User: What chemical problem does this site pose? The target is an Hcp1 family type VI secretion system effector from Bacteroidota, possibly just one domain, and I start from an 82-residue minibinder.

Target sequence: MALSSYLVVKGQNQGQFKGGSIQKGREGWIEIIAYNHEIQSPYDSSSGMATGKRQHQPLIVWKEIDQSTISLFQALIDNELLTTVELKNFSQNKLGTVGGAGKEVLSYSITLTNARMVGIKSAMLNNKNPELTRYERTEEISFVYEKIEFHWHLGNKTAEDHW

Starting binder: SEEERALIRFLYLARESLIYLLERIKSEKEKKEAKKEFFDLLKELIDLYEKYFKEGVPLDEFEKELEKLIDRYFKIFYKFSQ

Predicted starting complex, target first:
Amino acid sequence: MALSSYLVVKGQNQGQFKGGSIQKGREGWIEIIAYNHEIQSPYDSSSGMATGKRQHQPLIVWKEIDQSTISLFQALIDNELLTTVELKNFSQNKLGTVGGAGKEVLSYSITLTNARMVGIKSAMLNNKNPELTRYERTEEISFVYEKIEFHWHLGNKTAEDHW
Amino acid sequence: SEEERALIRFLYLARESLIYLLERIKSEKEKKEAKKEFFDLLKELIDLYEKYFKEGVPLDEFEKELEKLIDRYFKIFYKFSQ
């Protein structure tokens, strides 16, 4: 089952960032390869009790080079406020019929409110290793935020937290 | 392809060059000018990448177009490194 994932970024100065997606209905969105995110509750190892507020980490995203590479770099060096950053995951609609073949539906999304770029990592990898060749055309980007929302669209569930 | 890798490496060089210059330029007016010229260059680089490596346009003119952007890079870099 293939998962299609996209990023939609709106900056206070630049408006919506143009990405490389040509998928119908998702034109101009940023196609992403992967993401990683972490929120942790600290605890006291001597008591085993949770001791404080949850600790948020930046949202980390891997993407291929596209038009958004320029916009994201601009946002980083200008410290541009990103009013929203949406990470949208699509999956196959398993309830679709065989004759109608299921279409992708929005299944899970993360929305950052009032985010900022805090990192771009671009590496010159050894291109003699075929397993690493695709990463020469990729970059890792990271965002911090004021608010994060999680939406499970198939079950209409939401959760939110603040940095 | 080697052409694709060369273009991506050049894009990275251009980004690092702008960071280098912005750390050394003192005038805010000059910083804005450097940003504009480098972002115009970067946009043309990504357009070239999409044309020849995403859209599948034949590479007949690629090297000539890239050489123009490399020449422009050096002119911009020298302009703001004085």
């Amino acid at each position: 089952m293939a998962l299609s994932s996209y990023l939609v970024v709106k900056g206070q100065n630049q408006g919506q960032f143009k990405g490389g997606s040509i998928q119908k209905g998702r034109e101009g969105w940023i196609e992403i390869i992967a993401y990683n995110h972490e929120i942790q509750s600290p605890y006291d190892s001597s008591s085993g009790m949770a001791t404080g507020k949850r600790q948020h980490q930046p949202l980390i995203v891997w993407k291929e080079i596209d038009q958004s590479t320029i916009s994201l770099f601009q946002a980083l060096i200008d410290n541009e406020l990103l009013t929203t950053v949406e990470l949208k995951n699509f999956s196959q609609n398993k309830l679709g019929t065989v004759g109608g073949a299921g279409k992708e539906v929005l299944s899970y999304s993360i929305t950052l409110t009032n985010a900022r770029m805090v990192g771009i990592k671009s590496a010159m990898l050894n291109n003699k290793n075929p397993e690493l060749t695709r990463y020469e055309r990729t970059e890792e980007i990271s965002f911090v935020y004021e608010k994060i929302e999680f939406h499970w669209h198939l079950g209409n569930k939401t959760a939110e937290d603040h940095w | 392809s080697e052409e694709e890798r060369a273009l991506i490496r050049f894009l990275y060089l251009a980004r690092e060059s702008l960071i280098y210059l912005l750390e050394r330029i003192k005038s805010e007016k000059e910083k804005k000018e450097a940003k504009k010229e480098f972002f115009d260059l970067l946009k043309e680089l990504i357009d070239l990448y999409e044309k020849y490596f995403k859209e599948g346009v034949p590479l007949d003119e690629f090297e000539k177009e890239l050489e123009k952007l490399i020449d422009r890079y050096f002119k911009i870099f020298y302009k703001f490194s004085q």

Advisor: Two binder helices must cover a greasy patch, including the target's Ile70, Phe73 and Ile77, while accommodating the charged and polar groups around it. All structures and binding effects here are computed and would need testing at the bench.

User: In the first round, does R5H+E30I+E50W weaken binding? Binder Arg5 pairs with target Glu136, Glu30 has no steady contact, and Glu50 hydrogen-bonds to target Gln67.

Advisor: No, it is predicted to strengthen it greatly, and this variant becomes the incumbent. Trp50 lies against target Gly20, Asp66 and Gln67, while His5 only grazes target Met124 and Ile30 makes no steady contact. The broad indole may explain the gain, but this round cannot separate the mutations.

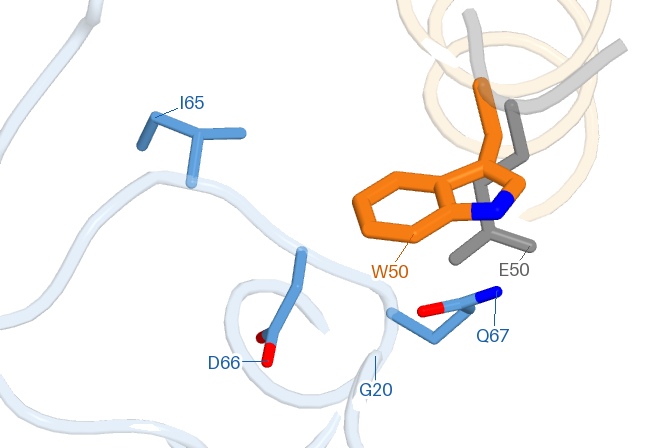
E50W beside target Gly20, Asp66 and Gln67, with the old side chain gray, the new one orange and target residues blue. The close-ups each come from a single predicted structure, whose polar contacts are dashed; the text goes by what most predictions agree on, which may be fewer bonds.

User: Does S1P+F39L+L42F weaken or strengthen binding? Binder Ser1 has no steady partner, Phe39 touches target Phe73, Gln74 and Ile77, and Leu42 touches target Ile70 and Phe73.

Advisor: It weakens predicted binding sharply. Leu39 reaches only target Gln74, while Phe42 keeps the old partners and Pro1 has none. Lost coverage of the greasy patch is a plausible cause.

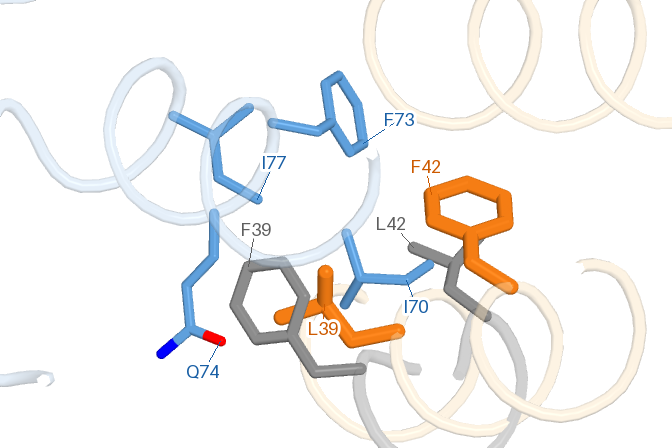
F39L+L42F with target Ile70, Phe73, Gln74 and Ile77.

User: Could E4R+L42V weaken the interaction? Binder Glu4 rests against target Arg137, and Leu42 against target Ile70 and Phe73.

Advisor: Yes, it is expected to weaken it severely, leaving no reliable pose. Arginine could repel target Arg137, and valine may be too short for the patch.

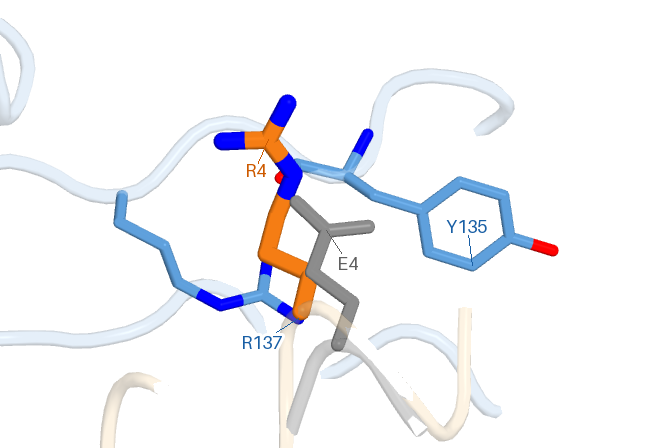
E4R near target Tyr135 and Arg137, overlaid on the incumbent's pose.

User: Tell me whether W50E gains or loses affinity. Binder Trp50 covers target Gly20, Asp66 and Gln67.

Advisor: It loses much of its predicted affinity, and its placement becomes uncertain. This lone reversal supports Trp50 as a major contributor to the first round's gain. Glutamate offers less surface and probably sits poorly near acidic target Asp66.

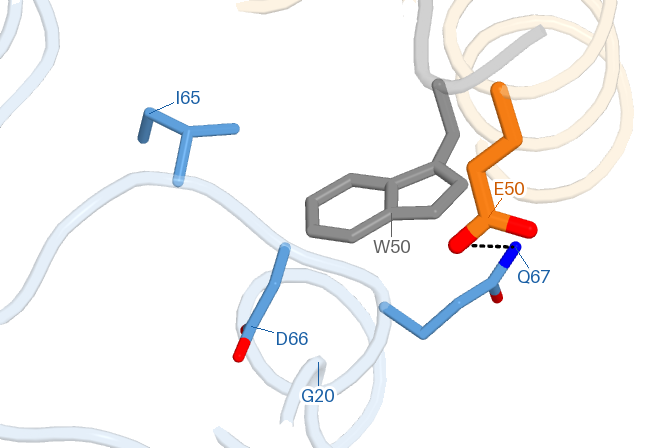
W50E beside target Gly20, Ile65, Asp66 and Gln67.

User: Does I19R+F39W weaken binding? Binder Ile19 and Phe39 both touch target Phe73, and Phe39 also meets target Gln74 and Ile77.

Advisor: Yes, heavily in the prediction, with no convincing arrangement of the complex. A charge beside the target's ring, an oversized tryptophan, or both could be responsible.

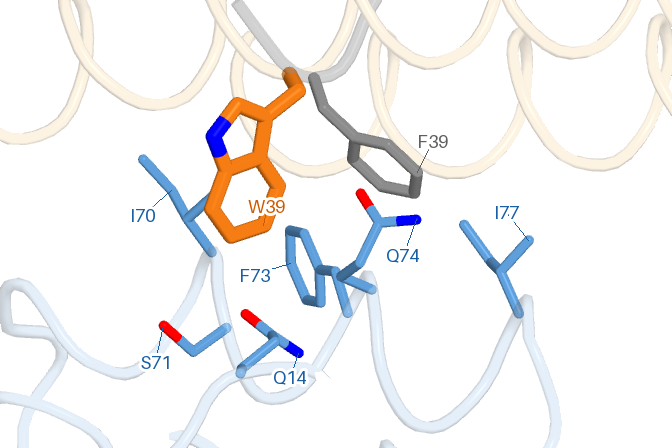
F39W among target Ile70, Phe73, Gln74 and Ile77.

User: Does K54Q weaken or strengthen binding? Binder Lys54 forms a salt bridge with target Glu64.

Advisor: It weakens modelled binding. Gln54 merely brushes target Arg137, and the salt bridge is gone, suggesting that the positive charge matters here.

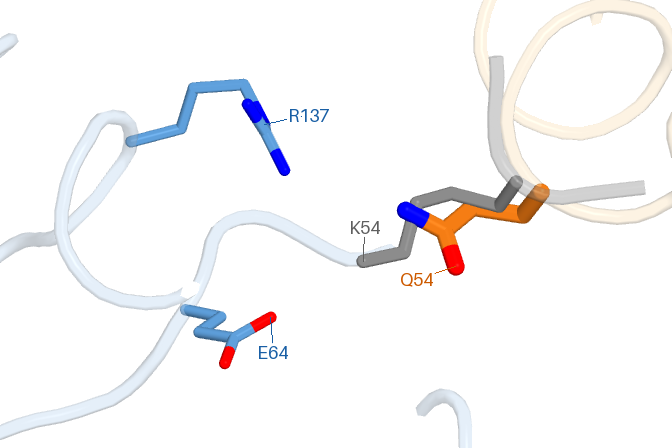
K54Q with target Glu64 and Arg137.

User: Could K43Y weaken the interaction? Binder Lys43 leans on target Ile70.

Advisor: Unlikely; predictions say it should strengthen it, making this the new incumbent. Tyr43 keeps that contact and hydrogen-bonds to target Gln14 and Gln74, while binder Leu11 and Phe39 also settle against target Ile70. A ring tipped with a hydroxyl seems to suit this border between greasy and polar surface.

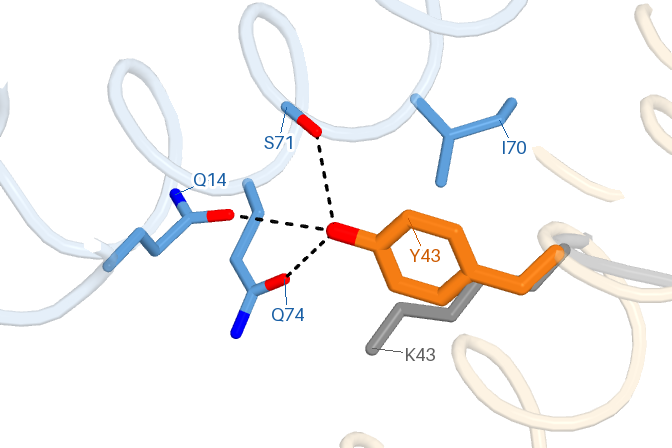
K43Y with target Gln14, Ile70, Ser71 and Gln74.

User: Tell me whether K35L+K54A gains or loses affinity. Binder Lys35 pairs with target Asp78, and Lys54 with target Glu64, though it also lies near positively charged target Arg137.

Advisor: It loses a great deal of computed affinity and has no dependable pose. Neither replacement can form a salt bridge, which probably outweighs any relief from repulsion.

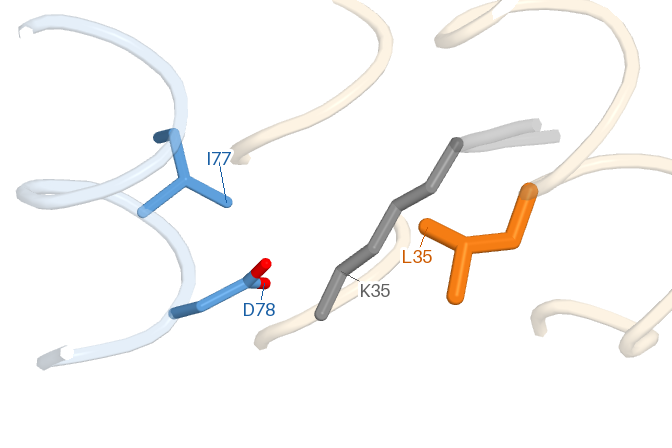
K35L near target Ile77 and Asp78, overlaid on the incumbent's pose.

User: Does H5R+Y43K+W50E weaken binding? Binder His5 now touches target Met124 and hydrogen-bonds to target Glu136 and Arg137. Tyr43 meets target Gln14, Ile70 and Gln74, and Trp50 covers target Gly20, Asp66 and Gln67.

Advisor: Yes, predicted binding falls steeply, and the docking is unresolved. Removing two helpful aromatics could explain that, so little can be concluded about binder position 5.

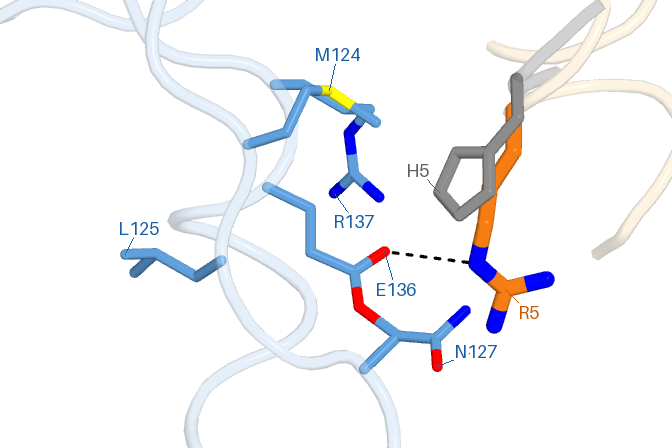
H5R near target Met124, Glu136 and Arg137.

User: Does I8R+L11P+L18R weaken or strengthen binding? Binder Ile8 touches target Met124 and Arg137, Leu11 touches target Ile70, and Leu18 touches target Phe73.

Advisor: It weakens it drastically in the model, which offers no trustworthy pose. Proline may disrupt the first helix, and the arginines put charge where hydrocarbon fitted.

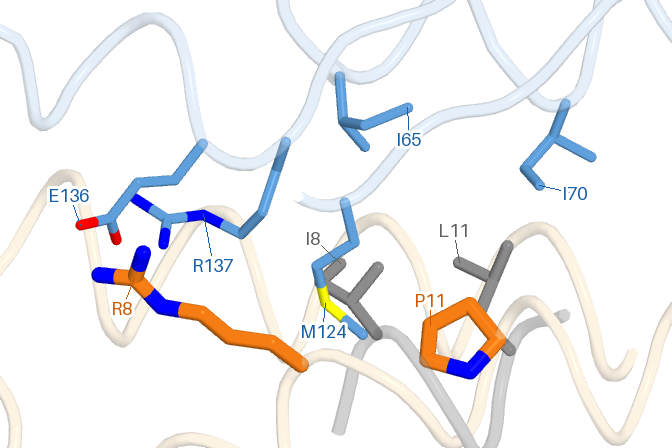
I8R+L11P near target Ile65, Ile70, Met124 and Arg137, overlaid on the incumbent's pose.

User: Could L11S weaken the interaction? Binder Leu11 sits against target Ile70.

Advisor: Yes, a large loss is predicted, with the binder's placement in doubt. Small, polar serine probably cannot supply leucine's hydrophobic packing.

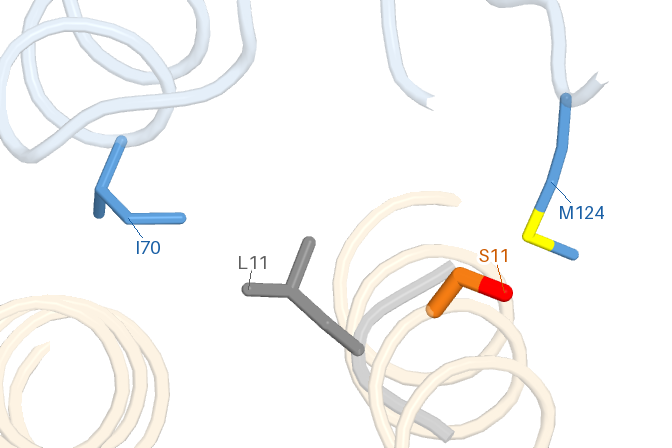
L11S near target Ile70 and Met124, overlaid on the incumbent's pose.

User: Tell me whether L13K+R15M gains or loses affinity. Binder Leu13 has no steady contact. Arg15 touches target Phe73, hydrogen-bonds to target Ser122 and pairs with target Glu139.

Advisor: It gains predicted affinity and takes over as incumbent. Met15 keeps only the contact with target Phe73, and Lys13 stays off the interface. Binder Tyr12 now hydrogen-bonds to target Glu139, and binder Ile8 and Tyr49 reach target Ile65, though His5 loses contacts. Methionine may spare the cost of burying a charge, but neither mutation is tested alone.

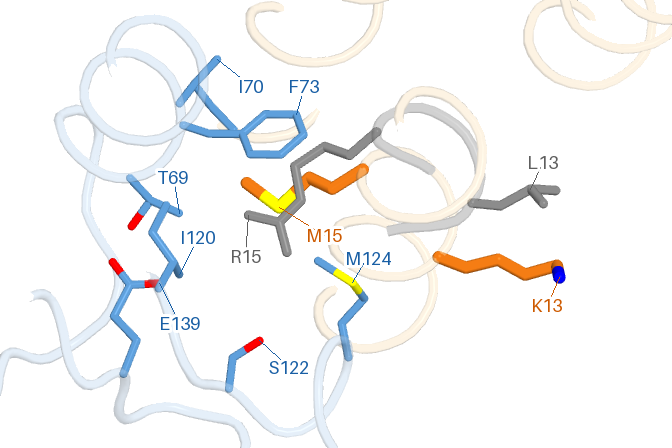
L13K+R15M with target Ile70, Phe73, Ser122 and Glu139.

User: Does L11Y weaken binding? Binder Leu11 still touches target Ile70.

Advisor: Yes, the computed loss is large, and no credible pose emerges. Tyrosine may be too bulky. Together with serine, it suggests a snug, nonpolar space.

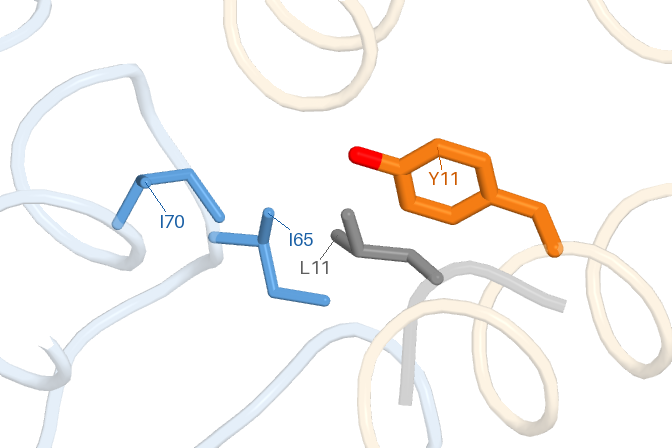
L11Y near target Ile65 and Ile70, overlaid on the incumbent's pose.

User: Does L11V+M15L+K54A weaken or strengthen binding? Binder Leu11 meets target Ile70, Met15 meets target Phe73, and Lys54 pairs with target Glu64 near Arg137.

Advisor: It weakens predicted binding greatly, leaving the geometry uncertain. The branched replacements may fit poorly, and alanine forfeits the salt bridge, but their shares of the loss are unknown.

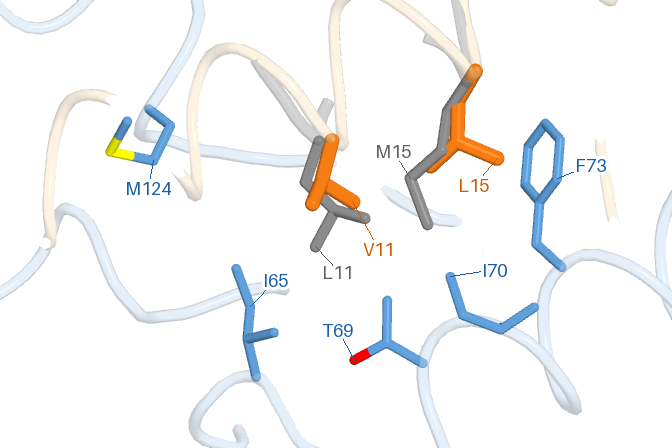
L11V+M15L with target Ile65, Ile70 and Phe73.

User: Could H5K+K13L+W50D weaken the interaction? Binder His5 grazes target Glu136, Lys13 has no steady partner, and Trp50 covers target Gly20, Asp66 and Gln67.

Advisor: Yes, it is expected to weaken it substantially. Lys5 pairs with target Glu136, Asp50 hydrogen-bonds to target Gln67, and Leu13 remains free. However, the indole's packing disappears, along with the binder Lys54 salt bridge and the Tyr49 contact with target Ile65. The new polar bonds apparently cannot compensate.

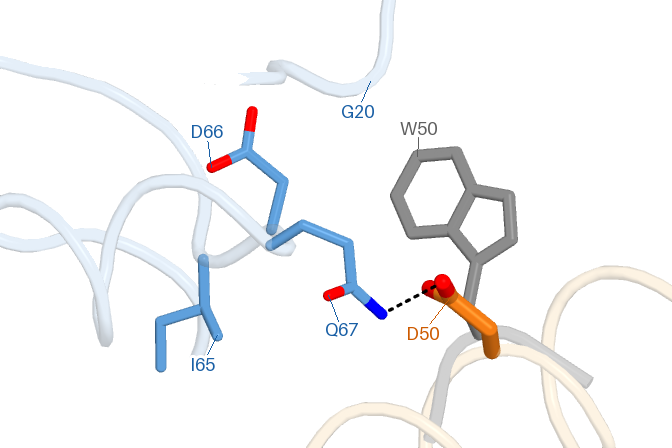
W50D beside target Gly20, Ile65, Asp66 and Gln67.

User: Which design comes out best overall?

Advisor: The incumbent from round twelve, carrying R5H+L13K+R15M+E30I+K43Y+E50W. It is predicted to bind far better than the start, with a confidently modelled interface.

Final binder: SEEEHALIRFLYKAMESLIYLLERIKSEKIKKEAKKEFFDLLYELIDLYWKYFKEGVPLDEFEKELEKLIDRYFKIFYKFSQ

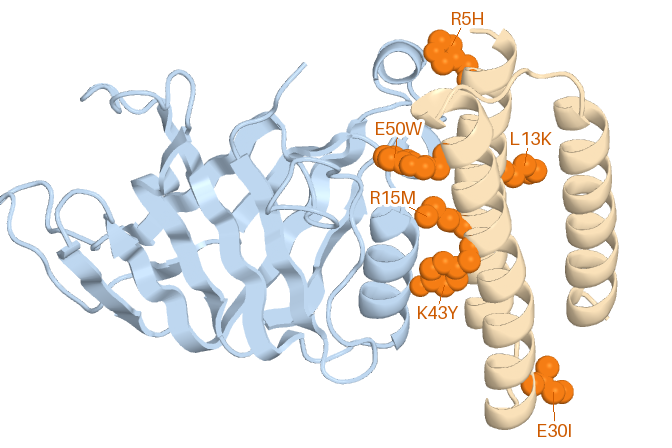
The final complex, with the target pale blue, the binder pale orange and side chains that differ from the start as orange spheres.

User: What does this target want from a binder?

Advisor: The predictions favor a nonpolar center over target Ile70 and Phe73, supplied by binder Leu11, Met15, Leu18, Ile19, Phe39, Leu42 and Ile46, with Ile8 and Tyr49 against target Ile65. Around it they favor binder aromatics: Trp50 over target Gly20, Asp66 and Gln67, Tyr43 hydrogen-bonding to target Gln14, Ser71 and Gln74, and Tyr12 reaching target Glu139. At the rim, binder Glu4, Lys35 and Lys54 complement target Arg137, Asp78 and Glu64, respectively.

The evidence is clearest for the binder's Leu11, Tyr43, Trp50 and Lys54, each tested by a single mutation. The predictions argue against an acid at binder position 50, a neutral residue at 54, and a small polar or bulky one at 11. Less directly, they discourage adding charge or proline to the hydrophobic face, or resizing the binder's Phe39 and Leu42.